Designing a nanobody against the endoribonuclease YoeB

The starting design is a 126-residue nanobody that lays its CDR3 loop along the first strand of the bacterial endoribonuclease YoeB, while CDR2 and the framework meet the helix that follows. All structures and binding effects here are computed predictions, not experimental measurements.

Target sequence: MKIVWDENAWDDYVWWQGQDRKILRRINALIQDIARNGNEGIGKPEPLKHGFQGYWSRRINDEHRLVYRTTGDEIRVAQCRYHYGR

Starting nanobody: EVQLVESGGGLVQPGGSLRLSCAASGFTFSSYGMSWVRQAPGKGLEWIGRISSKGRLNYNPSLKSLVTISRDNSKNTLYLQMNSLRAEDTATYYCARESRIVEIEPDGYLDPYDYWGQGTTVTVSS

Computed backbone of the complex, before any changes:
């Protein structure tokens, strides 16, 4: 199972390393859960629409979402900072 | 073949400054984020900071005021400027290429670096 990071998502992931390691650990937990369970599991998985067909979100906290897409052996991360899709 | 070669290490007095270089070859340097990491004798790795392919910087908060990272894409070279050096900054300094494609290990570990340099040693001593 591979994680493929959009450049902006990767920049924000590294930014969390310098800001709040609890959030980084939450993001890692969500990714592991996606790898095990796909689009069902922790963080209230919700499908996205309009330009993000095939993408899902999971809650990091009230302000931040993990936005991702799964394919057979890849998890593609589009965002891990801010609230997308609203 | 991807190669990363650090240089510029050596002996420096406390309070001094030093600039390290990392020469990159075998890949499109301008397309990759790069990190500096150090290892003091007998200690684990300590992340110093990174610069993205577009020049965005992130630093270890405990080192932020002492270091500056830059890159020169025309020379395929990554730089680490260090100021006000102390004995505790004695370490081997490595550059590493960031991979945005990361395999999930069975224990959940994520290793973001796919290539490392050989390291250059900095000794801070009077």

Numbering is sequential along each chain, not by an antibody scheme. In CDR3, R100, V102 and I104 form backbone hydrogen bonds with target W5, I3 and M1, respectively. Binder E98 hydrogen-bonds to target W10, which binder R100 and P112 also touch. In CDR2, R50 and R56 form salt bridges with target D11, and K54 with target E7. Framework W47 and P61 rest on target V14 and G18. Each design is compared with the baseline, the best design so far.

How would you rate R100L in CDR3 as a modification to the nanobody's binding?

Result: Predicted to be beneficial, and it enters the baseline. Leucine keeps the backbone bond to target W5 and the packing on W5 and W10, but leaves target E7, while binder E103 gains contact with target K2. A compact nonpolar side chain plausibly suits these tryptophans better than a long, charged one.

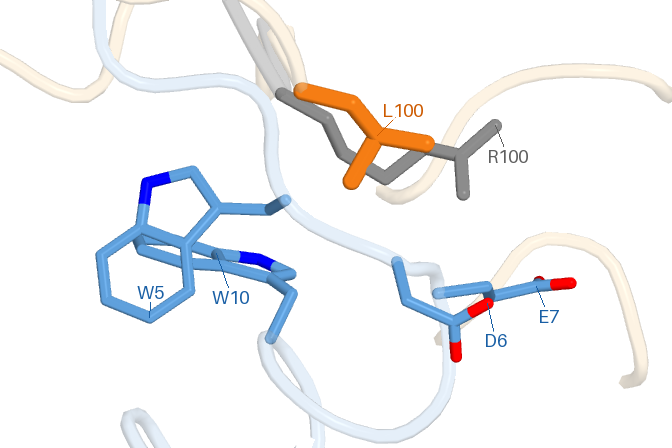
R100L beside target W5, E7 and W10, with the old side chain gray, the new one orange and target residues blue. Here and below, any dashes link polar atoms that lie close in one sampled model; only those that persist from model to model count as bonds in the text.

Would E98L in CDR3 hurt how this binder sticks to the target?

Result: Yes, it is predicted to hurt badly. Glutamate lies against target W10 and hydrogen-bonds to it, a bond that leucine's side chain cannot make. That loss may matter, but the new design cannot be placed reliably on the target, so its contacts are unknown.

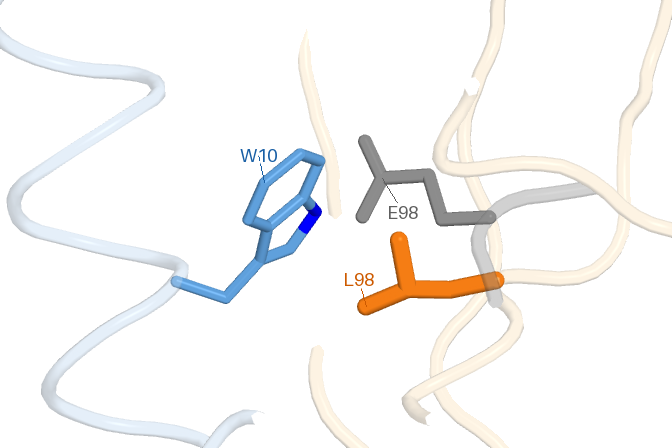
E98L beside target W10.

In which direction does I101F in CDR3 shift affinity for the target?

Result: Downward; predicted affinity drops sharply. Isoleucine rests on target K2 and V4, within the stretch where the backbones pair. With phenylalanine, no dependable binding arrangement emerges, perhaps because the ring is too bulky for this position.

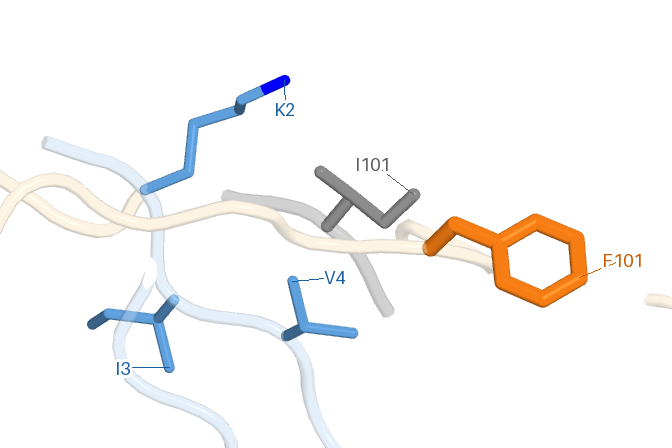
I101F laid onto the earlier design's pose, with target K2, I3 and V4.

How does R56K in CDR2 rate as a change to binding?

Result: Neutral, by prediction, so the baseline keeps arginine. Lysine preserves the salt bridge to target D11 without arginine's additional packing there, which suggests that this packing adds little.

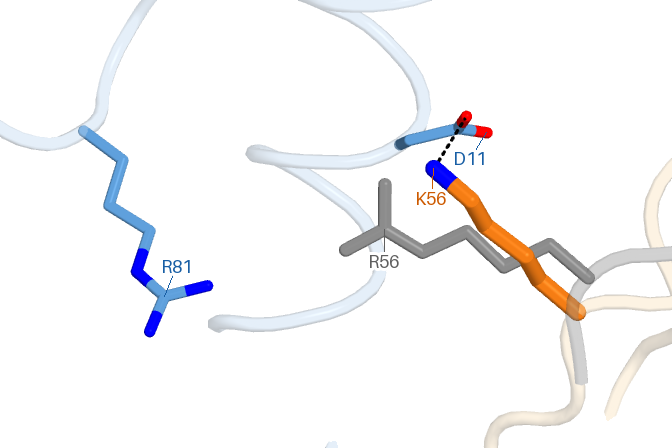
R56K with target D11 and R81.

Would S52R in CDR2 weaken the nanobody's hold?

Result: Yes, a large loss is expected. Serine only grazes target D11, and although arginine could in principle pair with that acid, the design has no trustworthy placement. There may be too little room for so long a side chain.

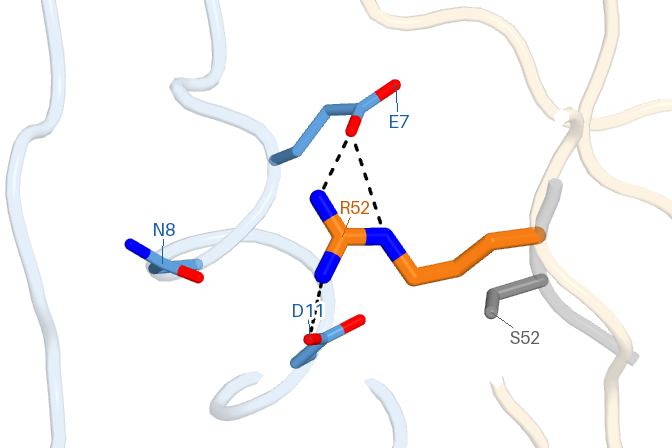
S52R near target E7, N8 and D11.

Which way does P112W in CDR3 move affinity?

Result: Upward; modelled affinity rises, and the replacement is carried forward. Proline touches only target W10, whereas tryptophan spreads across target W10, Y13, V14 and Q17. Its broad ring probably covers this largely nonpolar helix face better, outweighing the contact lost between binder I101 and target K2.

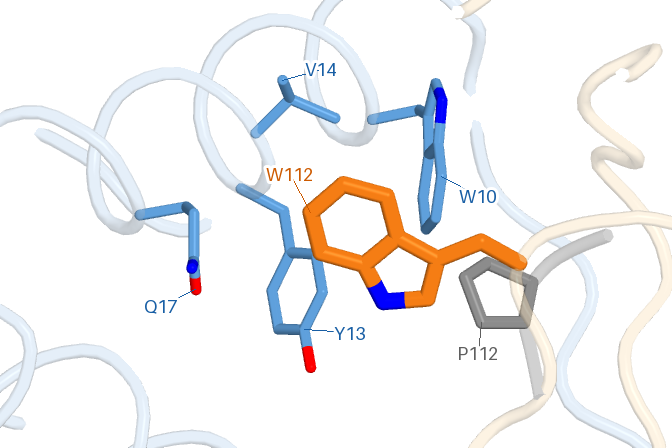
P112W with target W10, Y13, V14 and Q17.

How would you rate the effect of G108T in CDR3 on binding?

Result: Predicted to be very harmful. Both residues merely brush target Q32, but binder W112 loses its contacts with target V14 and Q17. Glycine allows backbone shapes that threonine resists, so the replacement may distort the loop.

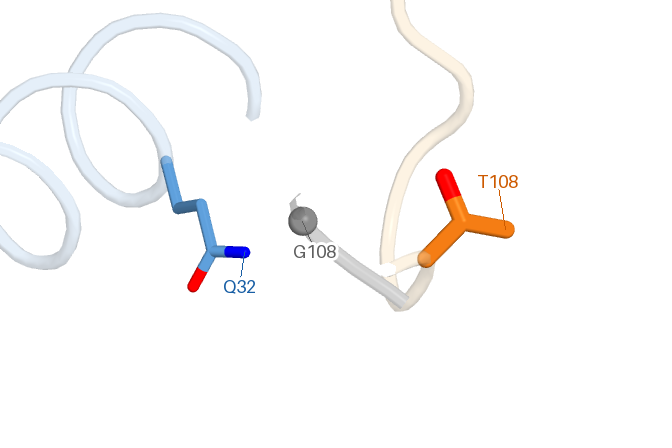
G108T beside target Q32.

Would R50N in CDR2 hurt binding?

Result: No, it is actually expected to help, and it joins the baseline. Asparagine stays against target V14 but gives up the salt bridge to target D11. Binder W47, V102 and L110 gain contacts with target G18, I3 and Q32, respectively, while binder S53, L110 and W112 lose theirs with target E7, I3 and V14. The smaller residue may let the whole interface settle differently, repaying the lost charge pair.

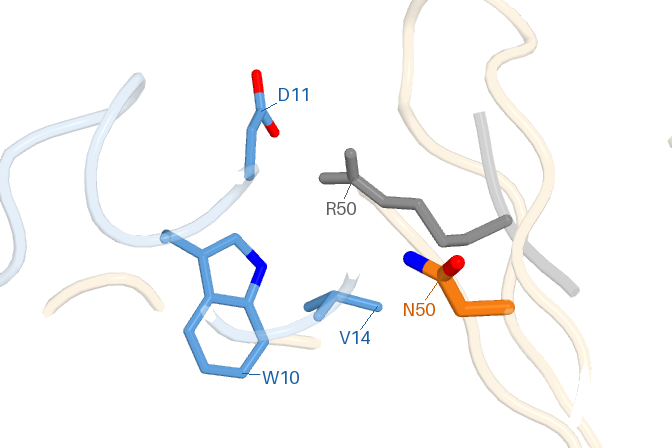
R50N with target W10, D11 and V14.

In which direction does I101V in CDR3 shift affinity?

Result: Neither; predicted affinity is about unchanged, and isoleucine stays. Both residues sit against target V4. Taken with the phenylalanine design, this suggests that the position accepts a modest branched side chain but not a large ring.

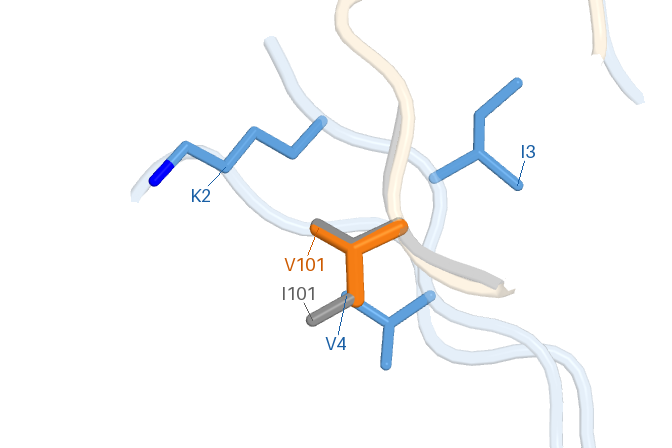
I101V beside target K2, I3 and V4.

How does L100M in CDR3 rate as a modification to binding?

Result: Harmful, as modelled. Methionine matches leucine's backbone bond to target W5 and its packing, which in this baseline covers target W5, E7 and W10. The contacts do not explain the drop, though methionine's greater flexibility could carry a cost.

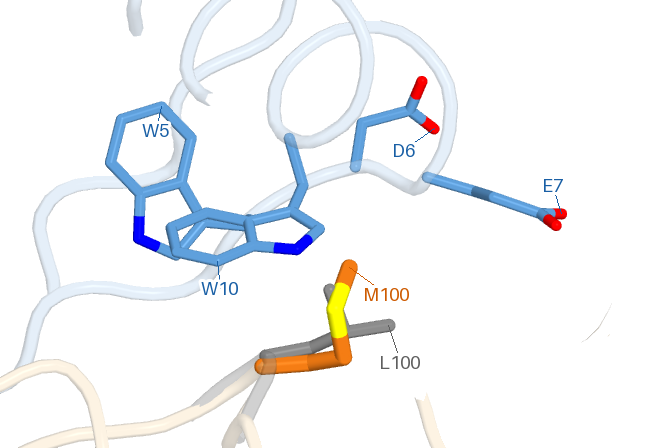
L100M with target W5, E7 and W10.

Would W112L in CDR3 hurt how the binder sticks?

Result: Yes, it is predicted to hurt greatly. In the current baseline, the tryptophan nestles among target I3, W5, W10, Y13 and I31 and hydrogen-bonds to Y13. Leucine retains only the packing on W10 and Y13, and binder L110 trades target Q32 for I3. Leucine appears too small to span this patch, and its side chain offers no hydrogen bond.

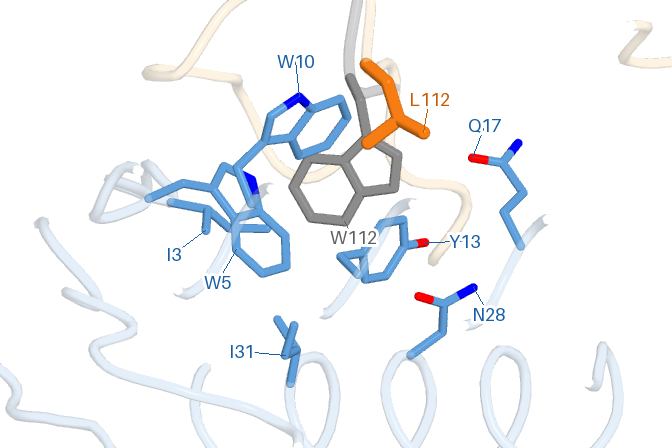
W112L amid target I3, W5, W10, Y13 and I31.

Which way does E98V in CDR3 push affinity?

Result: Downward; computed affinity falls. Valine still touches target W10 but loses the hydrogen bond. Since leucine also fares poorly here, nonpolar contact seems no substitute for a polar partner to the tryptophan's ring NH.

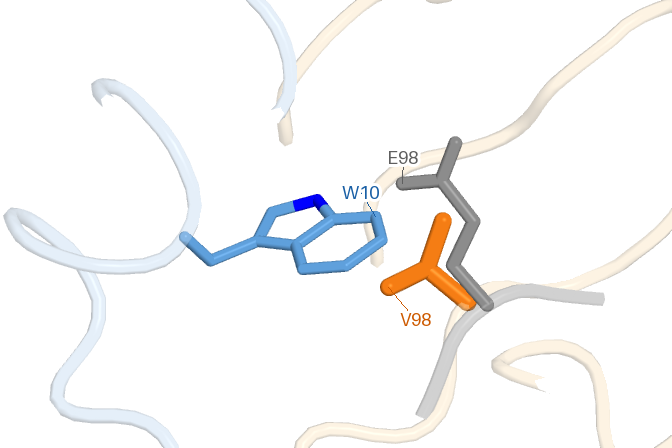
E98V beside target W10.

How would you rate S99Y in CDR3 for binding?

Result: Strongly harmful, the prediction says. Serine lies just within reach of target W5, and tyrosine finds no lasting contact with the target. Binder I101 regains target K2, while binder V102 loses its packing on target I3. These small shifts do not account for so large a drop; the ring might disturb the loop's own shape.

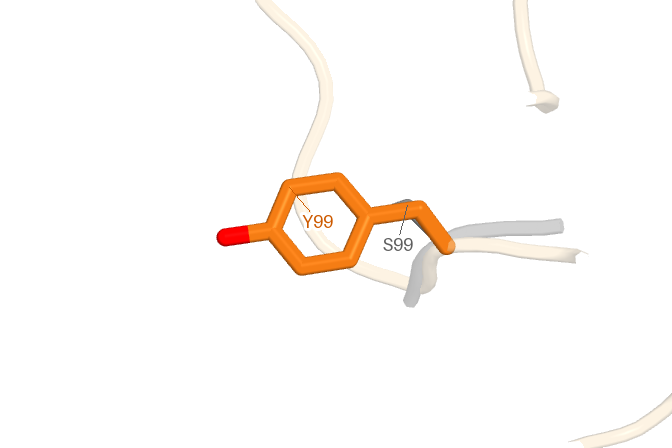
S99Y, with no target residue near enough to be drawn.

Would N50F in CDR2 loosen the nanobody's grip?

Result: Yes, weaker binding is predicted. Phenylalanine contacts target V14 just as asparagine does. Elsewhere, binder L100 leaves target E7, binder E103 moves from target K2 to M1, and binder I101 picks up K2. With both arginine and phenylalanine trailing asparagine, smaller size is a reasonable guess at what this site prefers.

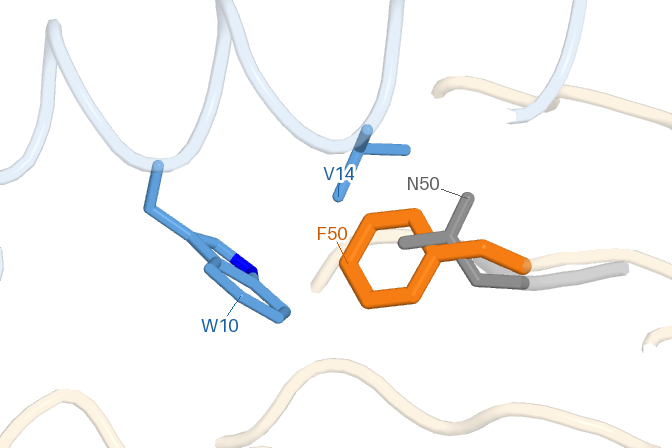
N50F with target W10 and V14.

In which direction does W112V in CDR3 move affinity?

Result: Downward; expected affinity drops steeply. Of the patch that tryptophan covers, valine reaches only target W10, and the hydrogen bond to target Y13 disappears. Binder L100 also leaves target E7, and binder L110 again swaps target Q32 for I3. Like proline and leucine, valine seems to lack the necessary reach.

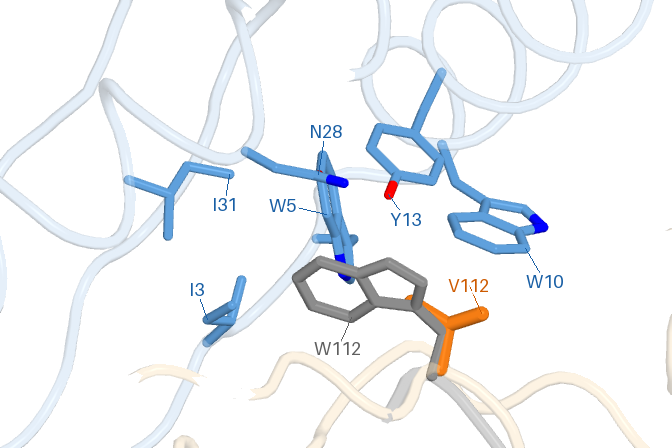
W112V amid target I3, W5, W10, Y13 and I31.

How does E103D in CDR3 rate as a change to binding?

Result: Beneficial, as computed, and it becomes part of the baseline. Glutamate simply leans on target K2, whereas the shorter aspartate forms a salt bridge with it. Farther along the loop, P106 gains contact with target A35 and a backbone hydrogen bond to target R36, and binder D107 forms a salt bridge with R36, though binder V102 loses its packing on target I3. The shorter acid may position both its charge and the neighboring loop more favorably.

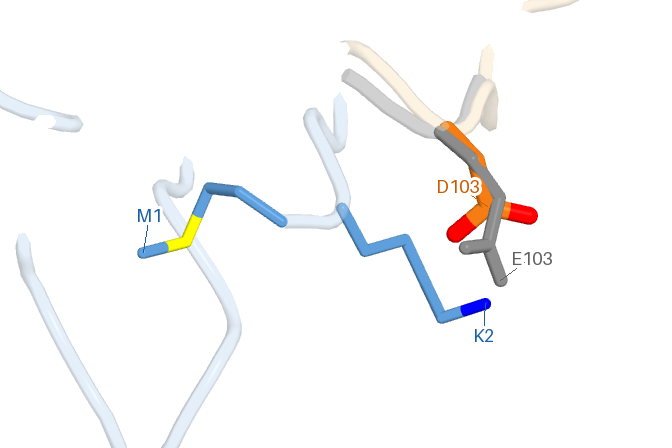
E103D beside target M1 and K2.

Would P106D in CDR3 hurt attachment to the target?

Result: Yes, it is predicted to hurt. Proline rests on target A35 while its backbone hydrogen-bonds to target Q32 and R36; aspartate makes no stable contact. Binder D107 loses its salt bridge to target R36, L110 its contact with target Q32, and W112 its hydrogen bond to target Y13. New contacts from binder S53, R56 and N58 to target E7, D12 and W15 apparently do not compensate. Proline's rigidity may be what holds this turn against the helix.

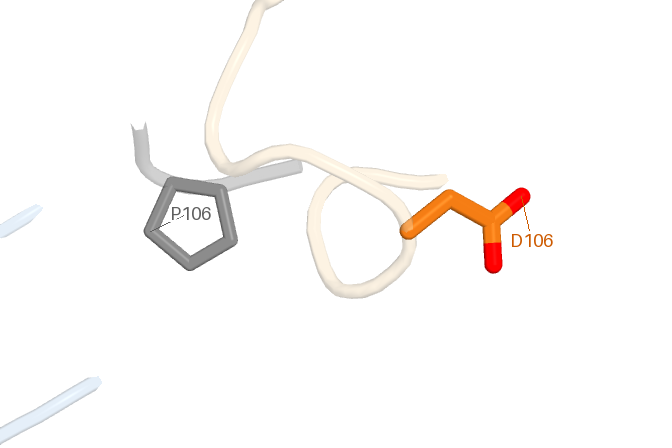
P106D with the old binder laid onto the new pose and no target residue near enough to be drawn.

The best design overall is R50N+R100L+E103D+P112W, which is predicted to bind far better than the start and has a confidently modelled interface.

Final nanobody: EVQLVESGGGLVQPGGSLRLSCAASGFTFSSYGMSWVRQAPGKGLEWIGNISSKGRLNYNPSLKSLVTISRDNSKNTLYLQMNSLRAEDTATYYCARESLIVDIEPDGYLDWYDYWGQGTTVTVSS

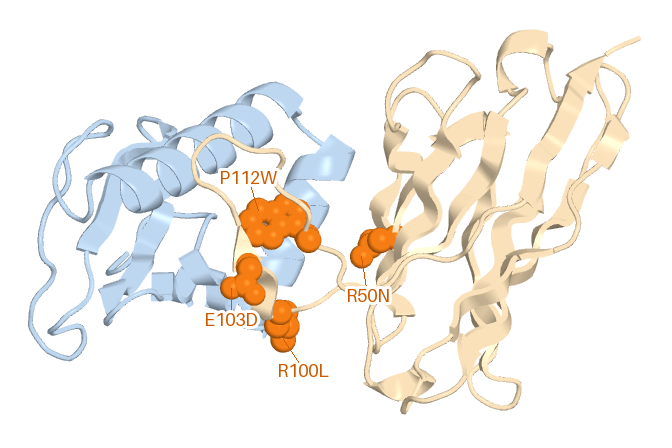
The final complex, with the target pale blue, the binder pale orange and the side chains of R50N+R100L+E103D+P112W as orange spheres.

Against YoeB, the predictions favor an interface carried mainly by CDR3, with binder positions 100, 102 and 104 pairing their backbones with the target's first strand. Around target W10, they favor a hydrogen-bonding glutamate at 98, a compact nonpolar leucine at 100 and a tryptophan at 112 broad enough to reach target I3, W5, Y13 and I31. Isoleucine or valine suits 101, and aspartate at 103 suits target K2. The best design also keeps P106, D107 and G108 against the helix bearing target Q32 and R36. In CDR2, asparagine is preferred at 50, and either arginine or lysine serves at 56.

The predictions disfavor bulky side chains at binder positions 50, 52, 99 and 101, nonpolar ones at 98, long flexible ones at 100 and smaller ones at 112, along with aspartate at 106 and threonine at 108.